The target was a repressor protein.

Target sequence: MFNGVEYVREMCKNKGVSISTLEKDCGFSNGYLNPKKLNKIPYDRAIKIAEYLDLDADYIATGKVKPKYYLNDETAAIAQEIFENKELRLLFDASRNADPEDIKAVHSMLLALKRKERGNID

Starting nanobody binder: QVQLVESGGALVQPGGSLRLSCAASGFTSRIRVSRWYRQAPGKEREWVAGMLLRLGDTSYEDSVKGRFTISRDDARNTVYLQMNSLKPEDTAVYYCNVLSSGQYWGQGTQVTVSS

Predicted structure:
């Protein structure tokens, strides 16, 4: 289970940042970031810590990174599929910076291969 | 070159006001946190006030709450400390400090509160 307080303390250690100094600059009470008393950081406080440490506020609060670069769930799902499939990642990497006409050609070839694999029923 | 330049320190009577300035230049990474520290003769440097620049959130040491106000001018890349109702115990060298790619200090400016 994700513990936001332990995560923040680990990040402070990695970045050489004093916990007490962070608490002062963020307006927290001394000792607020104690993993024995607190394991979940409210979002309004996570935003302050994220600014201080240059981290992701959603991750501090939840242990999950929200896809802030995507407009909708379909786009986010596509990105995840590419991330999880090595062959799709390789194809994507090869397609980056390619001429649009070459990309169209590869797309057409892929569709033709998919039709062949499914047979000639369709 | 990275530079922090404080100004505005002066001799002032108890109950008076001063505004300190901290002008930042030469930073290539975003300044995330701006702070003021002070050091009285024979004492350790102490944190006075801080601001999370993107959020605009401010925090103050208990002894200065209600009397000191930190603010900023983004166009001039400058942070201010407005000090009101000054007391002799506020006498110190005041230092600007920022957190960016690392921690950076200014040279300090002397504030003296005396009759």
């Amino acid at each position: 289970m994700f513990n936001g307080v332990e995560y923040v303390r680990e990040m402070c250690k990695n970045k050489g940042v004093s916990i007490s100094t962070l608490e002062k600059d963020c307006g927290f009470s001394n000792g607020y970031l104690n993993p024995k008393k607190l394991n979940k950081i409210p979002y309004d406080r996570a935003i302050k810590i994220a600014e201080y440490l240059d981290l992701d506020a959603d991750y501090i609060a939840t242990g999950k990174v929200k896809p802030k670069y995507y407009l909708n769930d379909e786009t986010a799902a596509i990105a995840q599929e590419i991330f999880e499939n090595k062959e799709l990642r390789l194809l994507f990497d090869a397609s980056r910076n390619a001429d649009p006409e070459d990309i169209k050609a590869v797309h057409s070839m892929l569709l033709a291969l998919k039709r062949k694999e499914r047979g000639n029923i369709d | 070159q990275v530079q922090l330049v404080e100004s505005g320190g002066a001799l002032v009577q108890p109950g008076g006001s001063l505004r300190l300035s901290c002008a930042a230049s030469g930073f290539t990474s975003r300044i995330r946190v701006s702070r003021w520290y002070r050091q009285a003769p024979g004492k350790e440097r102490e944190w006075v006030a801080g601001m999370l620049l993107r959020l605009g959130d401010t925090s103050y040491e208990d002894s200065v709450k209600g009397r000191f106000t930190i603010s900023r001018d983004d166009a001039r890349n400058t942070v201010y400390l407005q000090m009101n109702s000054l007391k002799p115990e506020d006498t110190a060298v005041y230092y600007c400090n920022v957190l960016s790619s690392g921690q950076y200090w200014g040279q300090g400016t002397q504030v003296t509160v005396s009759s």

Every structure and binding outcome here was predicted from a model of the interface, not measured.

The first variant carried Ser59Asn in the binder's CDR2, where serine had hydrogen-bonded to the backbone of target Gly27. Predicted binding was better than that of the starting design. Asn59 lay against Gly27 and bonded to the backbone of target Asp25, so the longer amide probably fitted this helix end and loop more closely. This became the working design.

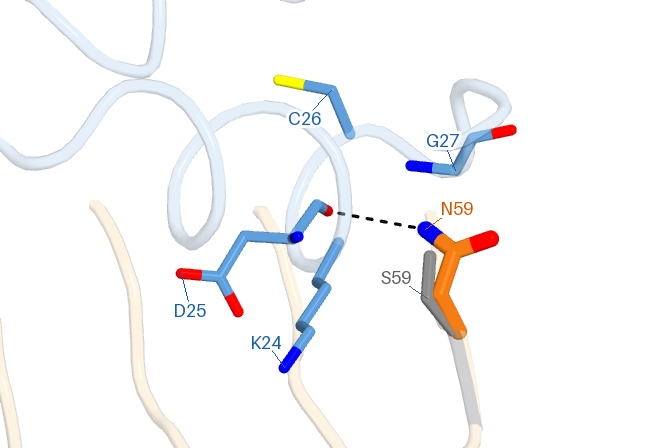
Ser59Asn near target Asp25 and Gly27, with the old binder laid onto the new pose, the old side chain gray, the new one orange and target residues blue. In every panel, a dashed line is a polar contact in that particular model; a bond that most other predictions lack is treated as absent in the text.

Arg35Tyr changed a CDR1 arginine that had formed a salt bridge with target Asp25 and a hydrogen bond with target Tyr52. Compared with the working design, it produced far looser predicted binding. The complex could not be modeled reliably. A neutral ring cannot pair with a carboxylate as arginine does, which may explain the loss, and Arg35 was kept.

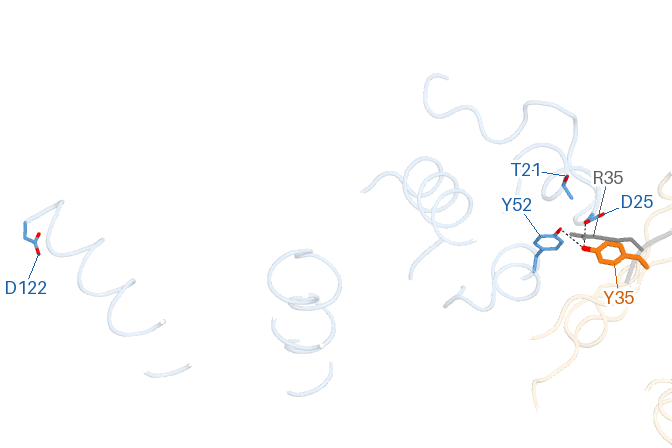
Arg35Tyr near target Thr21, Asp25 and Tyr52.

Thr28Ser in CDR1 came with Tyr104Phe in CDR3, and neither original residue had a lasting contact with the target. Predicted affinity stayed about the same. The replacements also stayed off the target, so the lost methyl and hydroxyl apparently mattered little. Neither change was adopted.

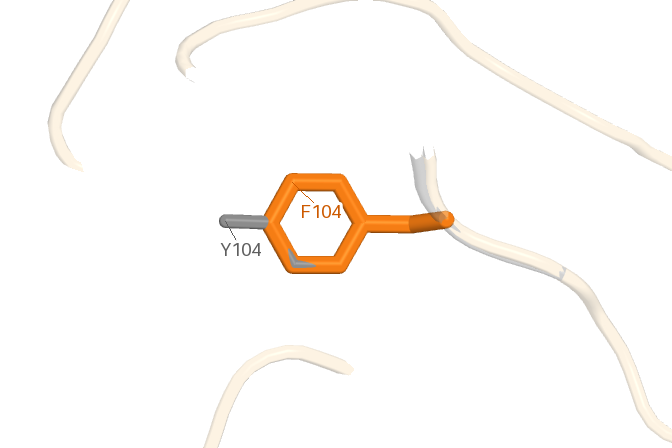
Tyr104Phe, with the old binder laid onto the new pose and no target residue close enough to draw.

Ser34Ala changed a CDR1 residue with no regular partner, while Asn59Ser removed the amide beside target Asp25 and Gly27. Modeled binding was worse than that of the working design. Ala34 found no partner either, and Ser59 bonded to the backbone of target Lys24, Asp25 and Gly27 but lacked asparagine's packing. The earlier single change at position 59 made this reversal the likely cause, a reminder that more hydrogen bonds need not mean a better fit. Both changes were dropped.

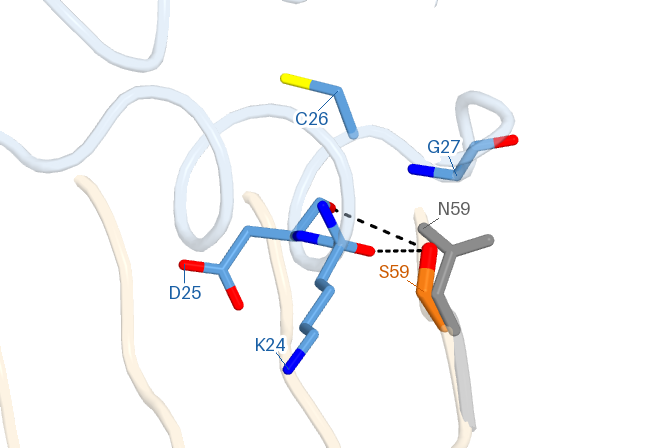
Asn59Ser beside target residues Lys24 through Gly27.

Tyr104Leu exchanged a CDR3 ring that had no persistent target contact for an aliphatic side chain. It produced roughly equivalent predicted binding. Leucine did not engage the target either, suggesting that the interface did not depend on a ring here. The working design kept its tyrosine.

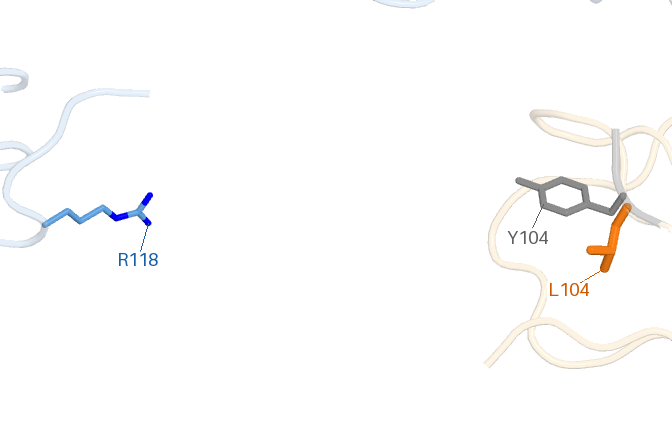
Tyr104Leu with target Arg118.

Arg54Phe and Asn59Phe were made together in CDR2. Arg54 had rested on target Glu51 and bonded to it through its own backbone, while Asn59 had met target Asp25 and Gly27. Predicted affinity went down sharply, and no dependable binding arrangement emerged. Bulky nonpolar rings plausibly suited these polar sites poorly, although their effects could not be separated. Neither was kept.

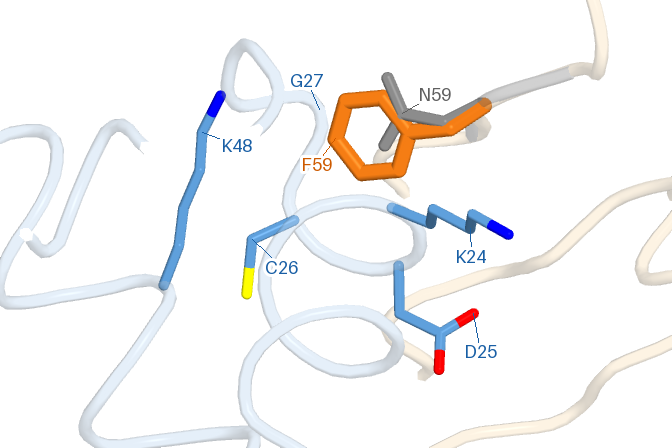
Asn59Phe near target Asp25, Gly27 and Lys48, with the variant laid onto the earlier design's pose.

Arg30Ile replaced a CDR1 residue salt-bridged to target Glu51, and Leu99Asp replaced a CDR3 residue lying against target Tyr52. Computed binding was on par with that of the working design, which was retained. Ile30 had no stable contact, and Asp99 only grazed Tyr52. Binder Arg32 and Leu52 lost packing against target Glu51 and Cys26, respectively, while binder Asp57 gained it against target Lys48. The contacts did not readily explain why so many losses were tolerated.

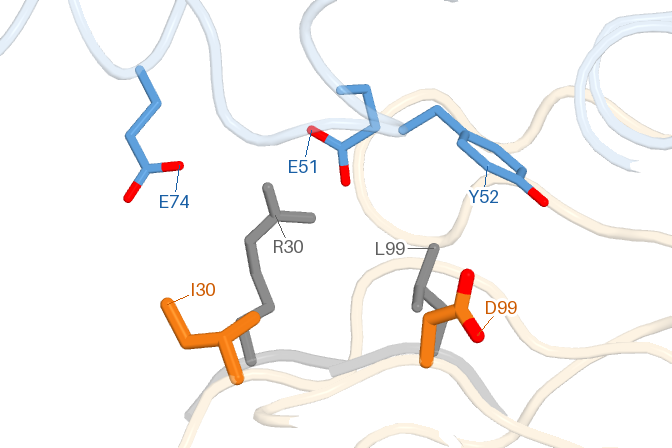
Leu99Asp and Arg30Ile with target Glu51, Tyr52 and Glu74.

Leu53Met and Leu55Thr altered two CDR2 leucines. Leu53 had only brushed target Glu51, whereas Leu55 had nestled against target Ile47, Lys48 and Glu51. The pair produced looser predicted binding and was set aside. Met53 still brushed Glu51, but Thr55 kept only a faint contact with Ile47. The short, polar threonine probably failed to cover the nonpolar surface offered by that isoleucine and the stems of its charged neighbors.

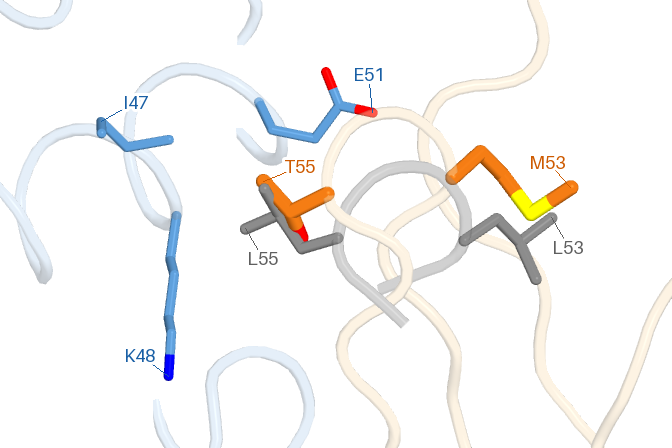
Leu55Thr and Leu53Met near target Ile47, Lys48 and Glu51.

The next variant combined Arg32Gly, Ser34Ala, Asn59Ser and Gln103Glu. In CDR1, Arg32 had bonded to the backbone of target Glu51 and Tyr52 and lain against Glu51 and Asp54. Binder Asn59 had engaged target Asp25 and Gly27, while binder Ser34 and Gln103 had no regular partners. Predicted affinity fell steeply, and the binder could not be placed with confidence. Losing the whole arginine side chain was a plausible cause, perhaps compounded by the reversal at position 59. None of the changes was carried forward.

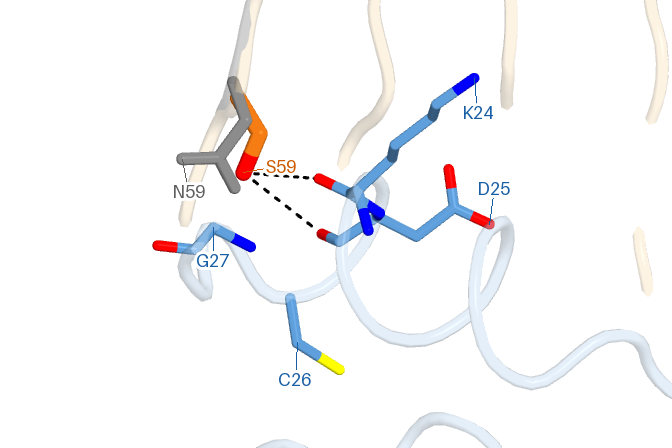
Asn59Ser with target Lys24, Asp25, Cys26 and Gly27.

Arg32Lys, Asp57Thr, Leu99Ala and Tyr104Gly followed as a group. Arg32 had held the target backbone at Glu51 and Tyr52, Asp57 had formed a salt bridge with target Lys48, Leu99 had touched target Tyr52, and Tyr104 had stood apart. Binding was predicted to be far worse than that of the working design, which stayed in place. The model was too uncertain to assign new contacts. Lysine preserves arginine's charge but not its hydrogen-bonding geometry, and that difference may have added to the removal of an acidic partner and some nonpolar bulk.

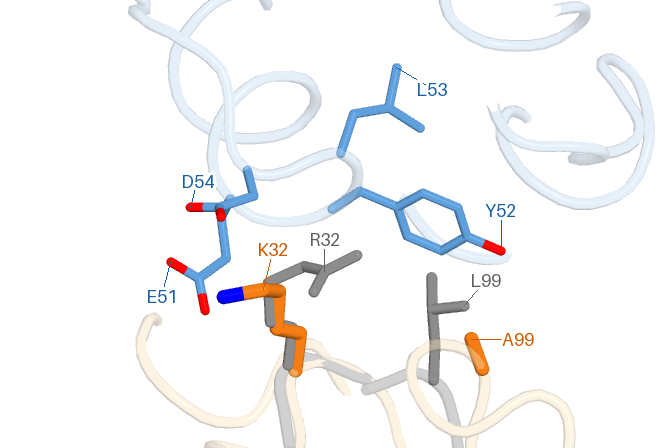
Arg32Lys and Leu99Ala near target Glu51, Tyr52 and Asp54.

Another variant joined Arg30Asn, Ser34Ala, Leu53Tyr and Ser101Lys. Arg30 had paired with target Glu51, Ser34 had no partner, and Leu53 and Ser101 had skimmed target Glu51 and Arg118, respectively. Together the changes produced looser modeled binding and were discarded. None of the new residues held a contact, and binder Leu52 came away from target Cys26. Because losing Arg30 had been tolerated in another combination, the missing salt bridge was not a sufficient explanation.

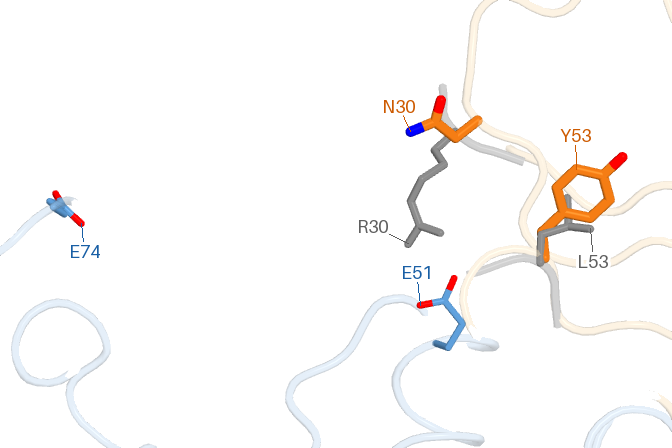
Arg30Asn and Leu53Tyr with target Glu51 and Glu74.

Arg30Phe and Arg32Ile replaced the CDR1 arginines that had supplied a salt bridge to target Glu51 and hydrogen bonds to the nearby target backbone. Predicted affinity went down. Phe30 made no lasting contact, Ile32 merely leaned on target Tyr52, and binder Arg54 lost its backbone bond to Glu51. Nonpolar side chains probably could not satisfy the carbonyls at this acidic helix end, and both arginines were retained.

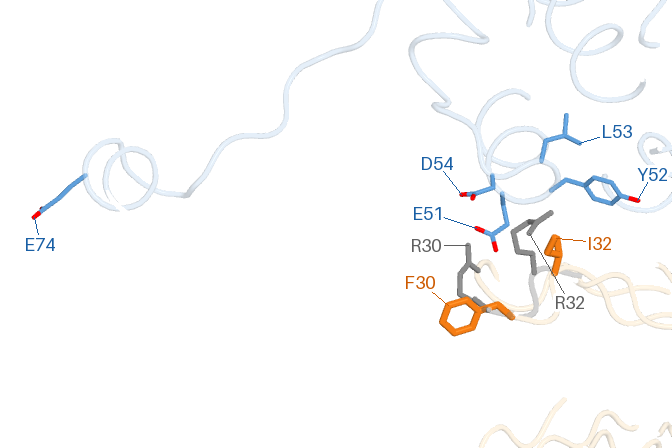
Arg32Ile and Arg30Phe near target Glu51, Tyr52 and Asp54.

Ser29Arg added a positive charge at a CDR1 position that had not engaged the target. Predicted binding was on par with that of the working design. The arginine found no stable partner, suggesting that extra charge in this loop did little without one. It was not adopted.

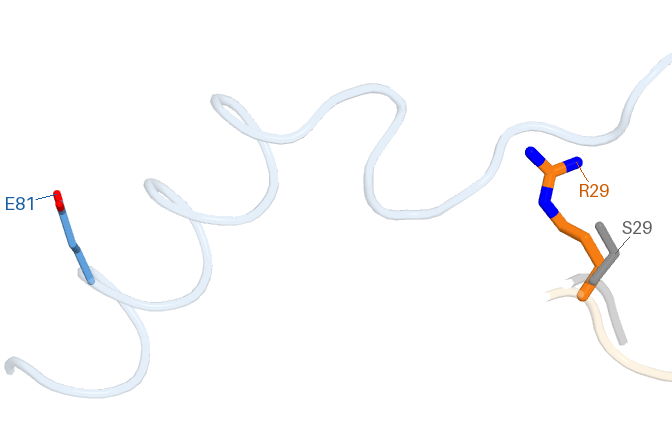
Ser29Arg with target Glu81.

Thr28His, Arg35Lys, Gly56Arg and Ser101Asp were then made together. Arg35 had linked target Asp25 and Tyr52, Ser101 had grazed target Arg118, and Thr28 and Gly56 had no regular contacts. Compared with the working design, the set produced tighter predicted binding. Lys35 preserved the packing and salt bridge with Asp25 and the hydrogen bond to Tyr52, while binder Asp57 gained packing against target Lys48. The other new residues had no steady partners. Unlike tyrosine, lysine retained the charge this site seemed to need, but no single change could be credited with the gain. All four entered the working design.

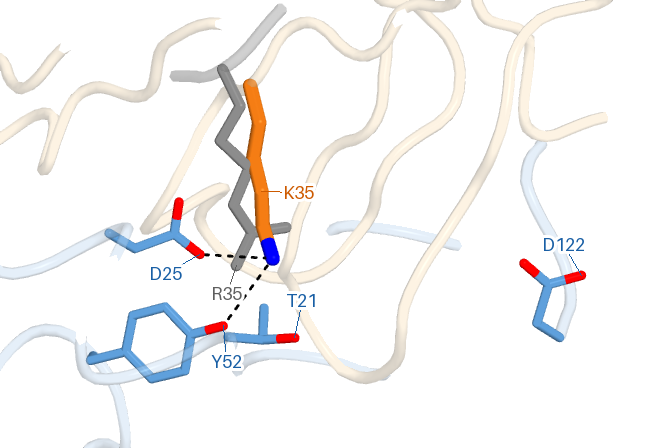
Arg35Lys near target Thr21, Asp25 and Tyr52.

Leu52Val and Leu53Phe changed neighbors in CDR2. Leu52 had sat among target Cys26, Lys48 and Tyr52, while Leu53 had just reached target Glu51. Predicted affinity dropped greatly. Val52 touched Cys26 and Glu51 but no longer Lys48 or Tyr52, and Phe53 had no lasting contact. The binder's arginines also rearranged: Arg30 gained a salt bridge to target Asp54, Arg32 lost its packing against Glu51, and Arg54 traded its backbone bond to Glu51 for packing. Valine may have been too short to fill the space between the target helices, though the new ring could also have contributed. Neither change was kept.

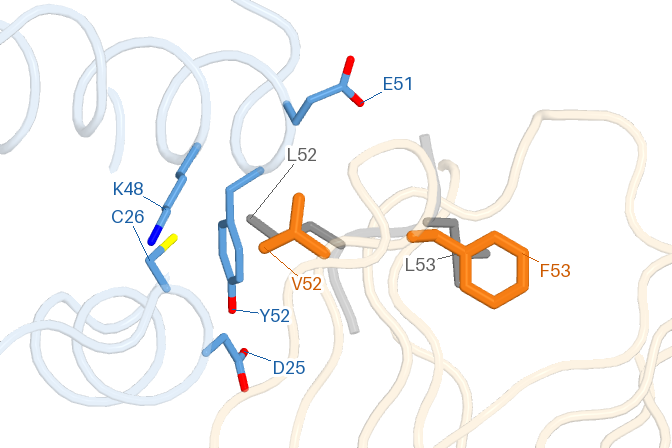
Leu52Val and Leu53Phe near target Cys26, Lys48, Glu51 and Tyr52.

Leu53Val and Gln103Glu altered residues that had only lightly touched target Glu51 and Tyr52, respectively. Computed binding was better than that of the working design. Val53 still skimmed Glu51, and Glu103 had no persistent contact. Elsewhere, binder Lys35 gained packing against Tyr52, while binder Leu55 lost it against Glu51. A subtle resettling of the interface may have helped, but the contacts gave no clear reason. Both changes were carried forward.

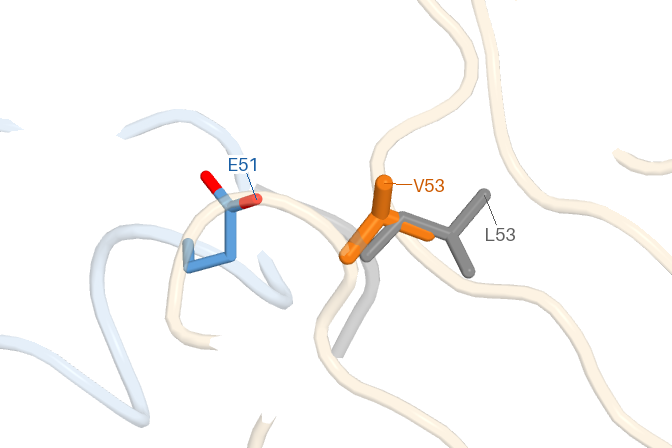
Leu53Val beside target Glu51.

Gly50Lys placed a long, charged side chain where a CDR2 glycine had scarcely met target Asp25. It produced far looser predicted binding than the working design. Lys50 pressed against Asp25 and bonded to its backbone, and binder Leu55 regained contact with target Glu51. However, binder Lys35 lost its hold on target Tyr52, and the binder's framework Trp47 lost its hydrogen bond to Asp25. The added lysine probably crowded an aspartate that already had suitable partners, and glycine was retained.

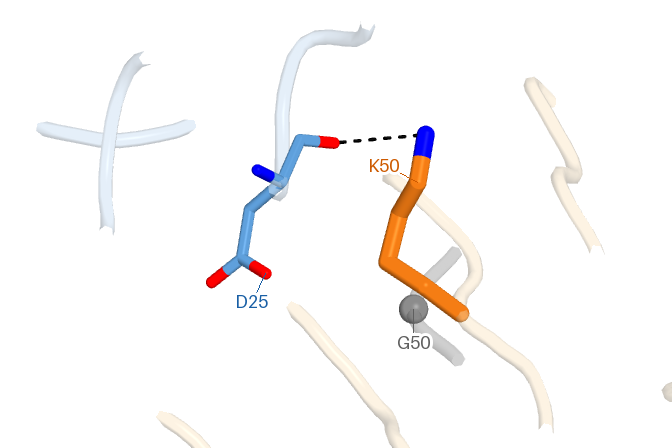
Gly50Lys beside target Asp25.

The best design overall carried Thr28His, Arg35Lys, Leu53Val, Gly56Arg, Ser59Asn, Ser101Asp and Gln103Glu. Its interface was modeled with confidence, and it was predicted to bind far better than the starting nanobody.

Its sequence: QVQLVESGGALVQPGGSLRLSCAASGFHSRIRVSKWYRQAPGKEREWVAGMLVRLRDTNYEDSVKGRFTISRDDARNTVYLQMNSLKPEDTAVYYCNVLSDGEYWGQGTQVTVSS

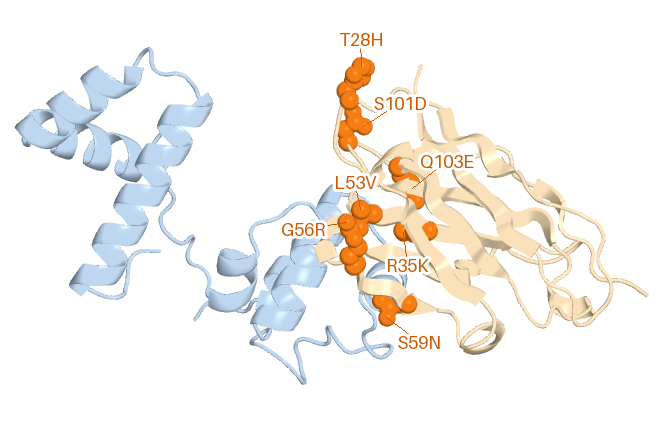
The whole final complex, with the target pale blue, the binder pale orange and the side chains that differ from the start as orange spheres.

The predictions favored a binder that engaged two helical stretches of the target, one around Asp25 and the other from Ile47 to Tyr52. At the first, they favored a positive side chain at binder position 35 to link target Asp25 and Tyr52, with lysine serving in the best design. Binder Trp47 supported it against target Lys24 and Asp25, and asparagine was preferred to serine at position 59, beside the target backbone.

At the second, they favored binder Arg32 donating hydrogen bonds to the helix end, the backbone of binder Arg54 bonding to target Glu51, and an acidic residue at position 57 opposite target Lys48. Leucines at binder positions 52 and 55 supplied nonpolar packing, with Val33 and Leu99 adding cover for target Tyr52. Binder Arg30 and Leu99 appeared more negotiable, and positions 28, 29 and 104 tolerated change.

The predictions disfavored tyrosine at binder position 35 and lysine in place of Gly50. On the less direct evidence of combined changes, they also argued against replacing Arg32, shortening Leu52 or Leu55, and introducing aromatic rings at positions 53, 54 or 59.